Mutating a minibinder against a Symploca protein

A tyrosine on a target helix, with an alanine and an isoleucine beside it, marked the middle of this binding site. The target was a Rho termination factor-like N-terminal domain-containing protein from an unclassified Symploca, possibly just one domain of it.

Target sequence: MQLKELRQKAKSLGVIRYSKLRKAELEWLILKRERGQSIPLKHLKPQLILKQLTQKPAWEWERVELSALSCKCLEALSYIMGIPKSGKKEEKIQRLLDMAEVRKAIQEFKPPERISSTDPNERDNWKQICDVAQQLADKYLGRELRAFCLKVKRFAVSTKWGMAMSLLSWRSECNARGQRFVQEMRTARKQIKQQENQQVVQQLAA

Starting 75-residue minibinder: NRLEDIFEIIDIFIEVFEEDEEPMALINRFLPQAPDVLRRSGAGSPEAEREIVRLFDDFRRDLREVFFRQQAQLR

Predicted structure:
Amino acid sequence: MQLKELRQKAKSLGVIRYSKLRKAELEWLILKRERGQSIPLKHLKPQLILKQLTQKPAWEWERVELSALSCKCLEALSYIMGIPKSGKKEEKIQRLLDMAEVRKAIQEFKPPERISSTDPNERDNWKQICDVAQQLADKYLGRELRAFCLKVKRFAVSTKWGMAMSLLSWRSECNARGQRFVQEMRTARKQIKQQENQQVVQQLAA
Amino acid sequence: NRLEDIFEIIDIFIEVFEEDEEPMALINRFLPQAPDVLRRSGAGSPEAEREIVRLFDDFRRDLREVFFRQQAQLR
């Protein structure tokens, strides 16, 4: 295959700067694609990299992959993740990585089934929930926790600890046992009373 | 300027999600609304810009819900 034909095929596959590649490099990239193998990130159009990122869990995203995106692609991804799009490229990348960790933590959390103030084992379970909530509150920024509360349609109270507790009960609203857990948490902590912050957060999310 | 940014982002979403029915359904619902607003209110109108921004905000909220649901289904 002639060099001109190889360049045209590489262009159709989304390879950038194909005119600066040697014939052997073009043949190798085309062969990899024909075998269903991944083309190296430095040769791929940013929109294709973004497409690949959207097809795997956010907590599997790597900094090198996000760094290969254009600023506009990073903004598009920030819109999807519900976080700010502004700032330098490295700041955009760091916010995306931080939100991906929040998503992982929430996905892995399993709330306890019941809380009772009279059962010693239930008090230990409540203590464990509070400790996990504190770890989330220490690890993530308030704006990150708020963005997740809005995305999963939970109350976004004014404190980081309260938002962490709301997220920990997130899946509980998918079934009756989880709804009882949410009610017990509200009774025990009383922080869910802050309805004004929900109204403000909903406006920010819109 | 702001409308140009929205249109650039939409073009990226079209390319990224072209083979995914759920995101593309949302995109196809949004796409005709922006020209309709411009035709009714005039291309330079501040009112047209505000309406298109509102429609885009609704669209991206719906897209985020689809994306996070699909993410939860991944390993």
């Amino acid at each position: 295959m002639q060099l001109k034909e190889l360049r045209q095929k590489a262009k159709s596959l989304g390879v950038i700067r194909y005119s600066k590649l040697r014939k052997a490099e073009l043949e190798w990239l085309i062969l990899k694609r024909e075998r269903g193998q991944s083309i190296p990130l430095k040769h791929l159009k940013p929109q294709l990299i973004l497409k690949q990122l959207t097809q795997k869990p956010a907590w599997e995203w790597e900094r090198v992959e996000l760094s290969a995106l254009s600023c506009k692609c990073l903004e598009a991804l920030s819109y999807i993740m519900g976080i700010p799009k502004s700032g330098k490229k490295e700041e955009k990348i760091q916010r995306l990585l931080d939100m991906a960790e929040v998503r992982k933590a929430i996905q892995e959390f399993k709330p306890p089934e019941r809380i009772s103030s009279t059962d010693p084992n239930e008090r230990d379970n409540w203590k464990q929930i509070c400790d996990v909530a504190q770890q989330l509150a220490d690890k993530y920024l308030g704006r990150e926790l708020r963005a997740f509360c809005l995305k999963v349609k939970r109350f976004a109270v004014s404190t980081k600890w309260g938002m962490a507790m709301s997220l920990l009960s997130w899946r509980s609203e998918c079934n009756a046992r989880g709804q009882r857990f949410v009610q017990e948490m509200r009774t025990a902590r009383k922080q869910i009373k802050q309805q004004e912050n929900q109204q403000v957060v909903q406006q920010l999310a819109a | 300027n702001r409308l140009e940014d929205i249109f650039e982002i939409i073009d990226i979403f079209i390319e990224v999600f072209e083979e995914d029915e759920e995101p593309m359904a949302l995109i196809n619902r949004f796409l005709p609304q922006a020209p309709d607003v411009l035709r009714r209110s005039g291309a330079g109108s501040p009112e047209a810009e505000r309406e298109i921004v509102r429609l885009f905000d609704d669209f991206r909220r719906d897209l985020r819900e689809v994306f996070f649901r699909q993410q939860a289904q991944l390993r």

Nothing was measured in the laboratory: the structures were predicted, and each effect was judged by a computed interface score. The binder's first and third helices lay across the target's Ala76, Tyr79 and Ile80, with target lysines around the rim.

1. Phenylalanine 68 was mutated to aspartate and arginine 75 to glutamine. Phe68, in helix 3, had rested against the target's Met81 and Arg103, while the terminal Arg75 had no steady partner. The design ranked far lower than the start. It could not be placed confidently on the target, probably because a short, charged side chain suited the ring's partly nonpolar site poorly.

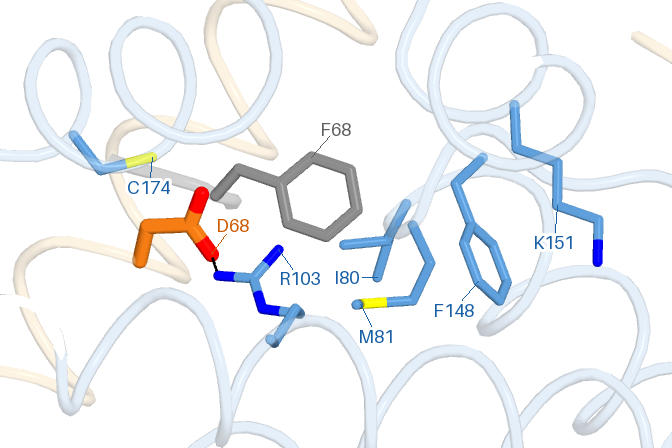
Phenylalanine 68 (gray) to aspartate (orange), with target residues including Ile80, Met81 and Arg103 in blue. Throughout, dashed lines are the polar contacts of just the one model drawn; a bond that most other predictions lack is treated as absent in the text.

2. In helix 1, isoleucine 12 went to valine and glutamate 15 to histidine. Ile12 had touched the target's Lys72 and Cys73, and Glu15 had paired with its Lys45 and leaned on Gln47. The predicted effect was negative. Val12 met Ala76 instead, and His15 kept only Gln47, so either reduced packing or the missing salt bridge could have been responsible.

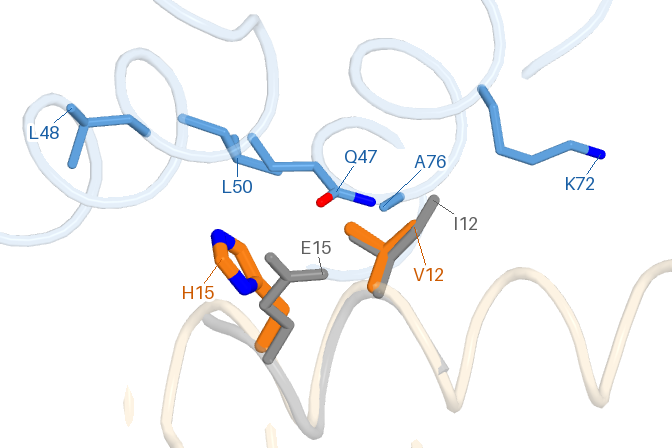
Isoleucine 12 to valine and glutamate 15 to histidine near target Gln47, Lys72 and Ala76, with the old binder overlaid on the new pose.

3. Isoleucine 10, which had no steady target contact, was changed to valine, and glutamate 15, the partner of target Lys45, to phenylalanine. Predicted affinity increased, and this became the working design. Phe15 spread over the target's Gln47, Leu48 and Lys51, while Val10 stayed out of contact. The ring's broad nonpolar surface plausibly outweighed the salt bridge and some packing lost elsewhere, although neither mutation was tested alone.

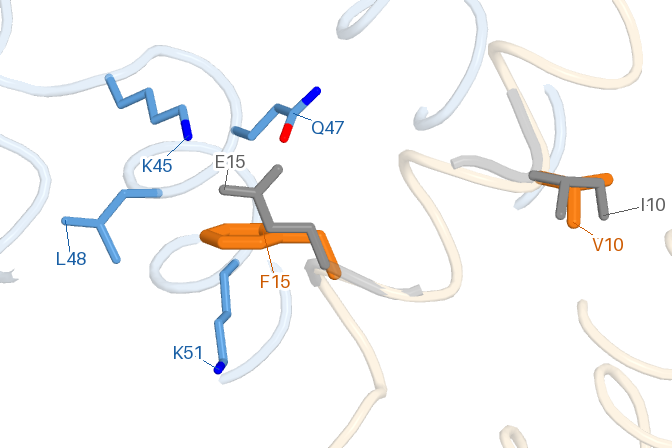
Glutamate 15 to phenylalanine and isoleucine 10 to valine, with target Lys45, Gln47, Leu48 and Lys51.

4. The next design took glutamate 8 to threonine and phenylalanine 67 to valine. Glu8 had formed a salt bridge with target Lys72, and Phe67 had sat against target Thr54 and Ile80. It was far inferior to the working design by the score. No reliable complex emerged; valine may have been too short to replace the ring, and threonine offered no charge.

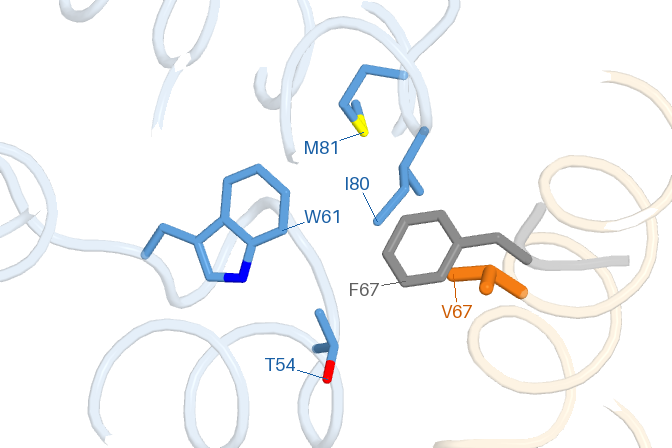
Phenylalanine 67 to valine, with target Thr54, Trp61, Ile80 and Met81.

5. Isoleucine 9 to tyrosine came with leucine 74 to valine. Ile9 had nestled among the target's Lys72, Glu75, Ala76 and Tyr79, and Leu74 against its Lys56 and Pro57. The pair was predicted to be very damaging. Tyr9 kept those neighbours and hydrogen-bonded to Glu75, but the binder shifted, its Phe56 left Tyr79, and Val74 lost Lys56. The larger ring may have crowded a snug site.

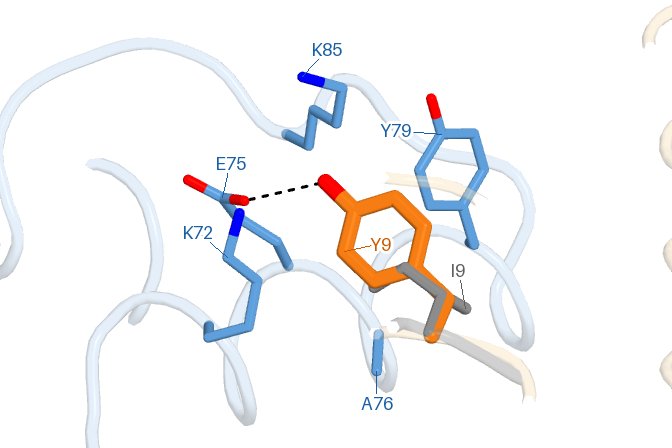
Isoleucine 9 to tyrosine near target Lys72, Glu75, Ala76 and Tyr79, with the old binder overlaid on the new pose.

6. Serine 41, in helix 2 and without a steady target partner, went to leucine, and phenylalanine 68, beside target Met81 and Arg103, to aspartate. This ranked far lower, with no dependable binding mode. Asp68 was the mutation shared with design 1, making it the likelier cause.

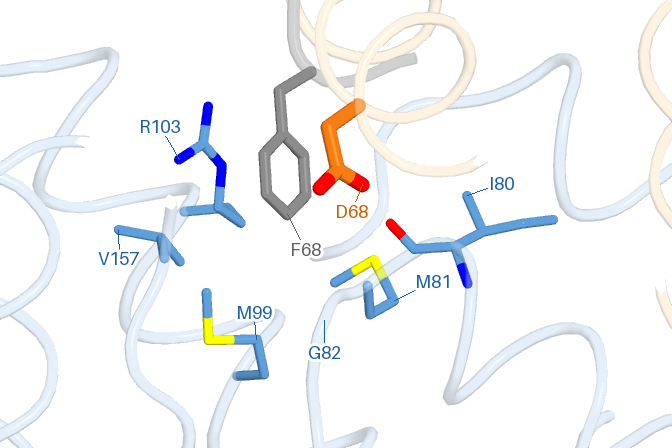
Phenylalanine 68 to aspartate, overlaid on the earlier pose near target Ile80, Met81 and Arg103.

7. Aspartate 5 was mutated to glutamine and leucine 63 to isoleucine. Asp5 had made a salt bridge to target Lys72, whereas Leu63 only grazed target Ile80. Predicted affinity decreased. The binder shifted, with Gln5 just brushing Lys72 and Ile63 still marginal. Losing the charge pair seemed the simplest explanation.

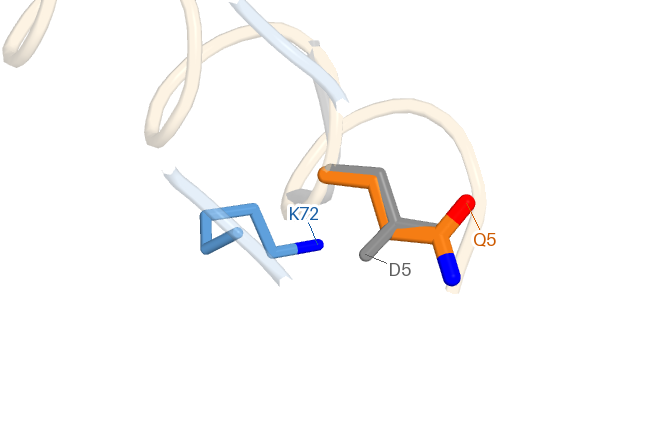
Aspartate 5 to glutamine beside target Lys72, with the old binder overlaid on the new pose.

8. Valine 16 to glutamine was combined with phenylalanine 68 to tryptophan. Val16 had contacted the target's Leu50, Lys51 and Thr54, and Phe68 its Met81 and Arg103. By the score, the design was inferior. Gln16 hydrogen-bonded to Thr54 and the Lys51 backbone, and Trp68 added target Ala58, but the binder moved and its Glu19 lost a salt bridge to Lys51. The new bonds perhaps did not repay the cost of burying an amide and accommodating larger side chains.

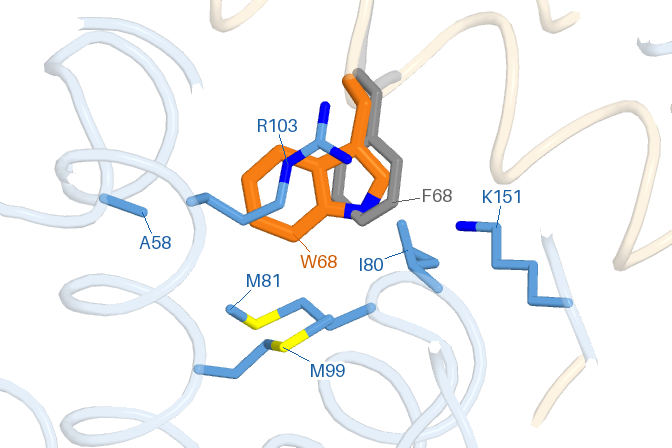
Phenylalanine 68 to tryptophan near target Ala58, Met81 and Arg103, with the old binder overlaid on the new pose.

9. Valine 16 and phenylalanine 68, which faced the target patches around Leu50 and Met81 respectively, both went to glutamate. The predicted effect was strongly negative. The binder's placement became uncertain, presumably because carboxylates are costly to strip of water against nonpolar surfaces, even with lysine or arginine nearby.

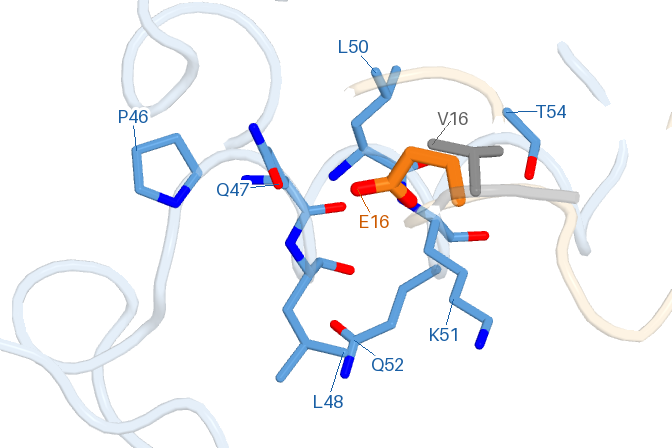
Valine 16 to glutamate, overlaid on the earlier pose near target Leu50, Lys51 and Thr54.

10. Isoleucine 9 and phenylalanine 15 were each changed to leucine. Ile9 had lain along the target helix bearing Ala76, and Phe15 over target Gln47, Leu48 and Lys51. The design ranked far lower and gave no trustworthy complex. Both positions remained hydrophobic, which suggested that shape mattered at one or both.

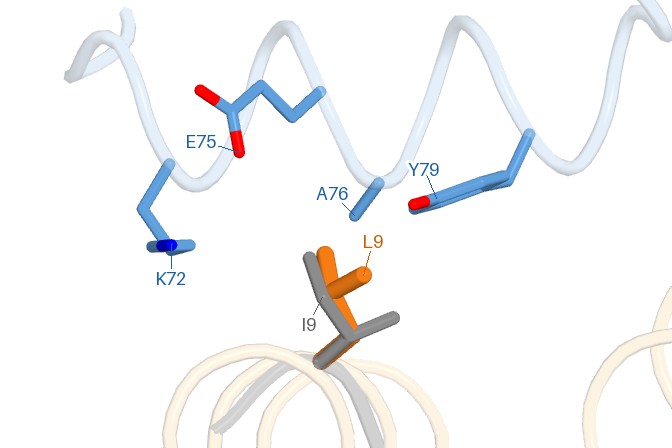
Isoleucine 9 to leucine, overlaid on the earlier pose near target Lys72, Glu75, Ala76 and Tyr79.

11. Arginine 60, which leaned on target Tyr79, went to isoleucine, and the unengaged arginine 75 to glutamine. The pair was predicted to be advantageous, and both joined the working design. Ile60 retained Tyr79, Gln75 reached target Trp59, and a shift brought binder Leu63 onto target Ile80 and binder Phe67 onto target Trp61, at the expense of some helix 1 contacts. Shedding positive charge near a basic surface may have let helix 3 settle better, though the mutations' shares could not be separated.

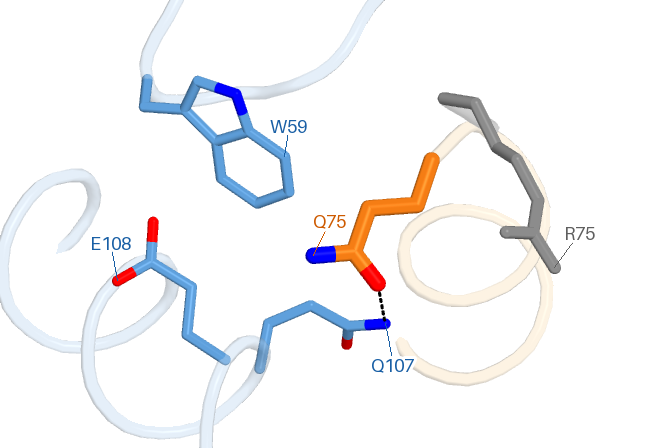
Arginine 75 to glutamine, with target Trp59, Gln107 and Glu108.

12. Phenylalanine 15 was mutated to lysine and phenylalanine 68 to histidine. In the working design, Phe15 covered the target's Gln47 and Leu48, and Phe68 its Met81, Arg103 and Trp170. Predicted affinity decreased sharply. In the shifted complex Lys15 kept only Gln47, and His68 traded its whole site for target Lys151. More polar side chains apparently could not hold those patches.

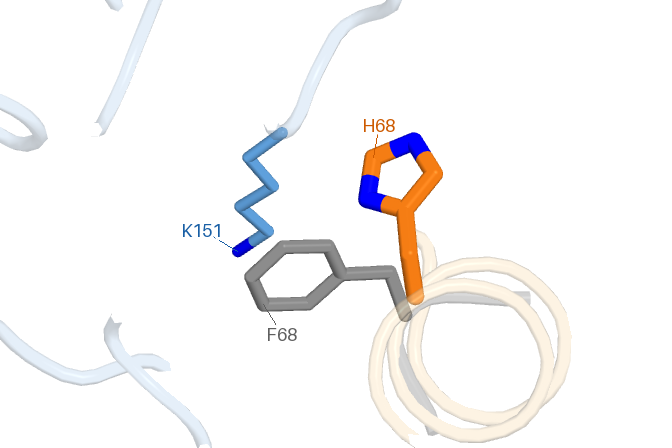
Phenylalanine 68 to histidine beside target Lys151, with the old binder overlaid on the new pose.

13. Arginine 64 to valine accompanied glutamine 75 to leucine. Arg64 had hydrogen-bonded to the backbone of target Tyr79 and lain over Ile80 and Gly82; Gln75 had touched target Trp59. This design ranked lower. Val64 kept only Ile80, and although Leu75 added target Gln107 and other contacts formed, the shift took binder Phe68 off target Met81. Arginine's reach and hydrogen bond were probably worth more than those gains.

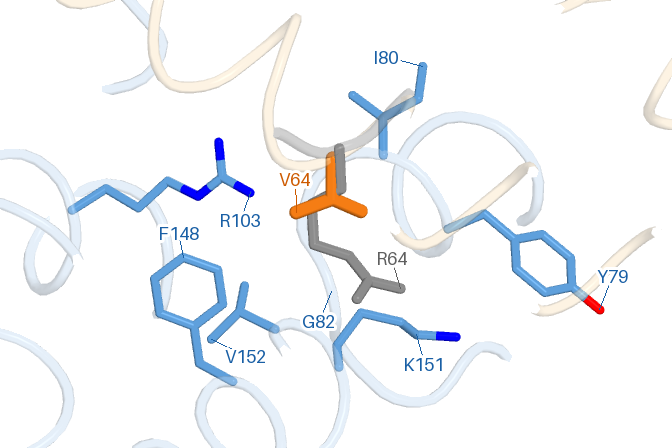
Arginine 64 to valine near target Tyr79, Ile80 and Gly82, with the old binder overlaid on the new pose.

14. Glutamate 19, a loop residue paired with target Lys51, went to aspartate, and phenylalanine 67, among target Thr54, Trp61 and Ile80, to serine. The result was far inferior by the score. Asp19 preserved the salt bridge, but Ser67 hardly reached the target, and binder Leu63 and Phe68 lost contacts too. As in design 4, suspicion fell on the missing ring.

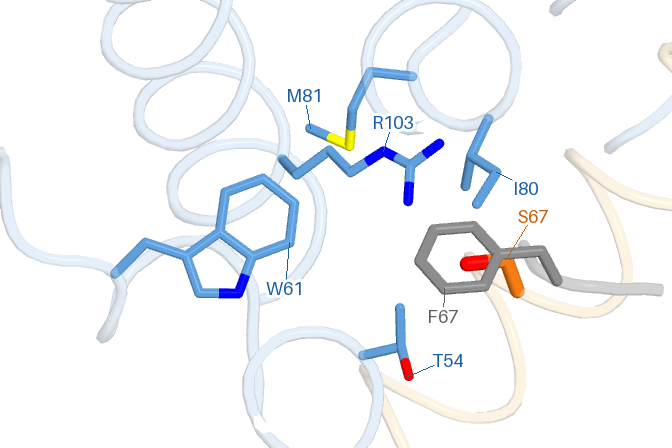
Phenylalanine 67 to serine, with target Thr54, Trp61, Ile80 and Arg103.

15. Phenylalanine 13 was changed to lysine and isoleucine 60 to tyrosine. Phe13 had covered the target's Ala76 and Ile80, and Ile60 its Tyr79. The mutations were predicted to be severely damaging, leaving no credible placement. A charge at the nonpolar centre was a likely cause, though tyrosine's bulk may have contributed.

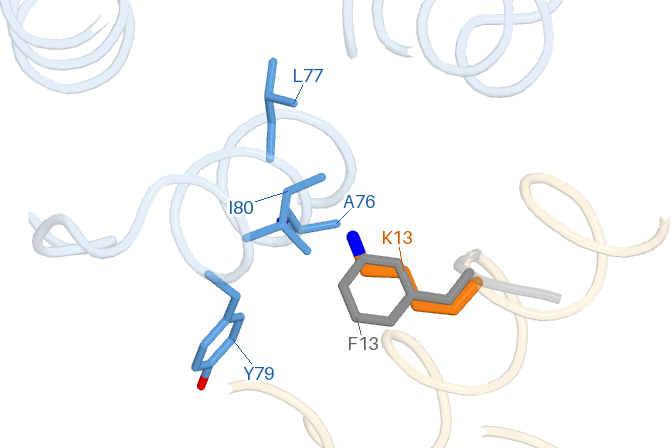
Phenylalanine 13 to lysine, overlaid on the earlier pose near target Ala76, Leu77, Tyr79 and Ile80.

16. Phenylalanine 13, over target Ala76 and Ile80, went to methionine, and phenylalanine 68, against target Met81, Arg103 and Trp170, to glutamine. The predicted effect was large and negative. The binder shifted, and Met13 kept both partners while Gln68 held only Arg103. That pointed to lost nonpolar packing at position 68, without clearing methionine.

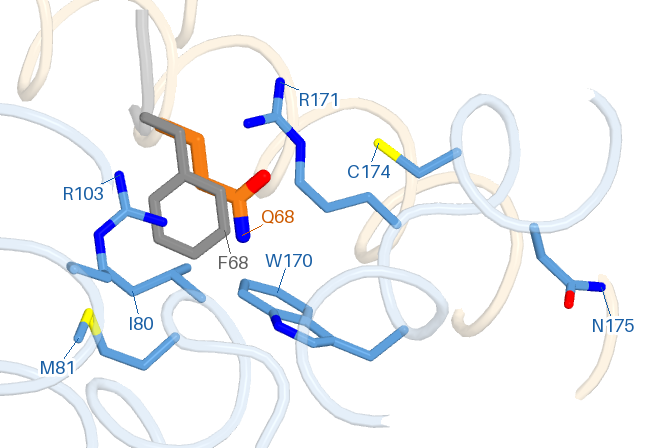
Phenylalanine 68 to glutamine, with target Met81, Arg103 and Trp170.

Design 11 was the best overall, carrying Val10, Phe15, Ile60 and Gln75. It ranked far higher than the start, and its interface was predicted with confidence.

Final sequence: NRLEDIFEIVDIFIFVFEEDEEPMALINRFLPQAPDVLRRSGAGSPEAEREIVRLFDDFIRDLREVFFRQQAQLQ

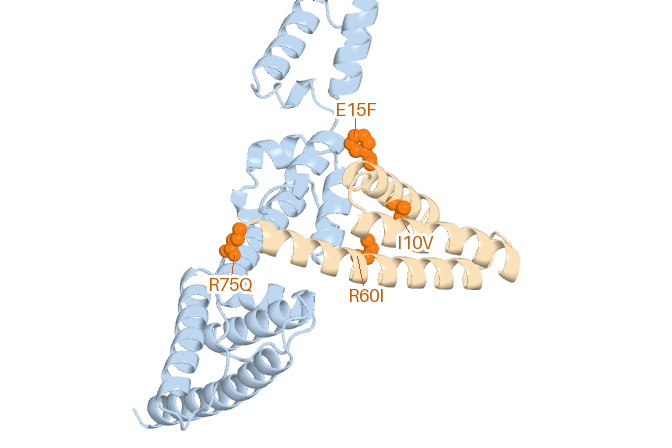
The whole final complex, with the target pale blue, the binder pale orange and side chains that differ from the start as orange spheres.

The predictions favored a closely fitted hydrophobic face over the target's Ala76, Tyr79, Ile80 and Met81. On the binder, that meant branched Ile9 and phenylalanines at 13, 67 and 68, supported by Phe56, Ile60 and Leu63, with aromatic Phe15 and small Val16 covering the target helix from Gln47 to Thr54. Around this core they favored acidic binder residues at 5 and 8 for target Lys72 and at 18 and 19 for target Lys51, backbone hydrogen bonds from binder Arg64 and Gln71, and a neutral Gln75. Because mutations came in pairs, these individual preferences remained inferences. The changes to avoid, by prediction, were polar or charged side chains in the core, smaller residues at 64 or 67, and extra bulk or altered shape at 9 or 68, even where new contacts appeared.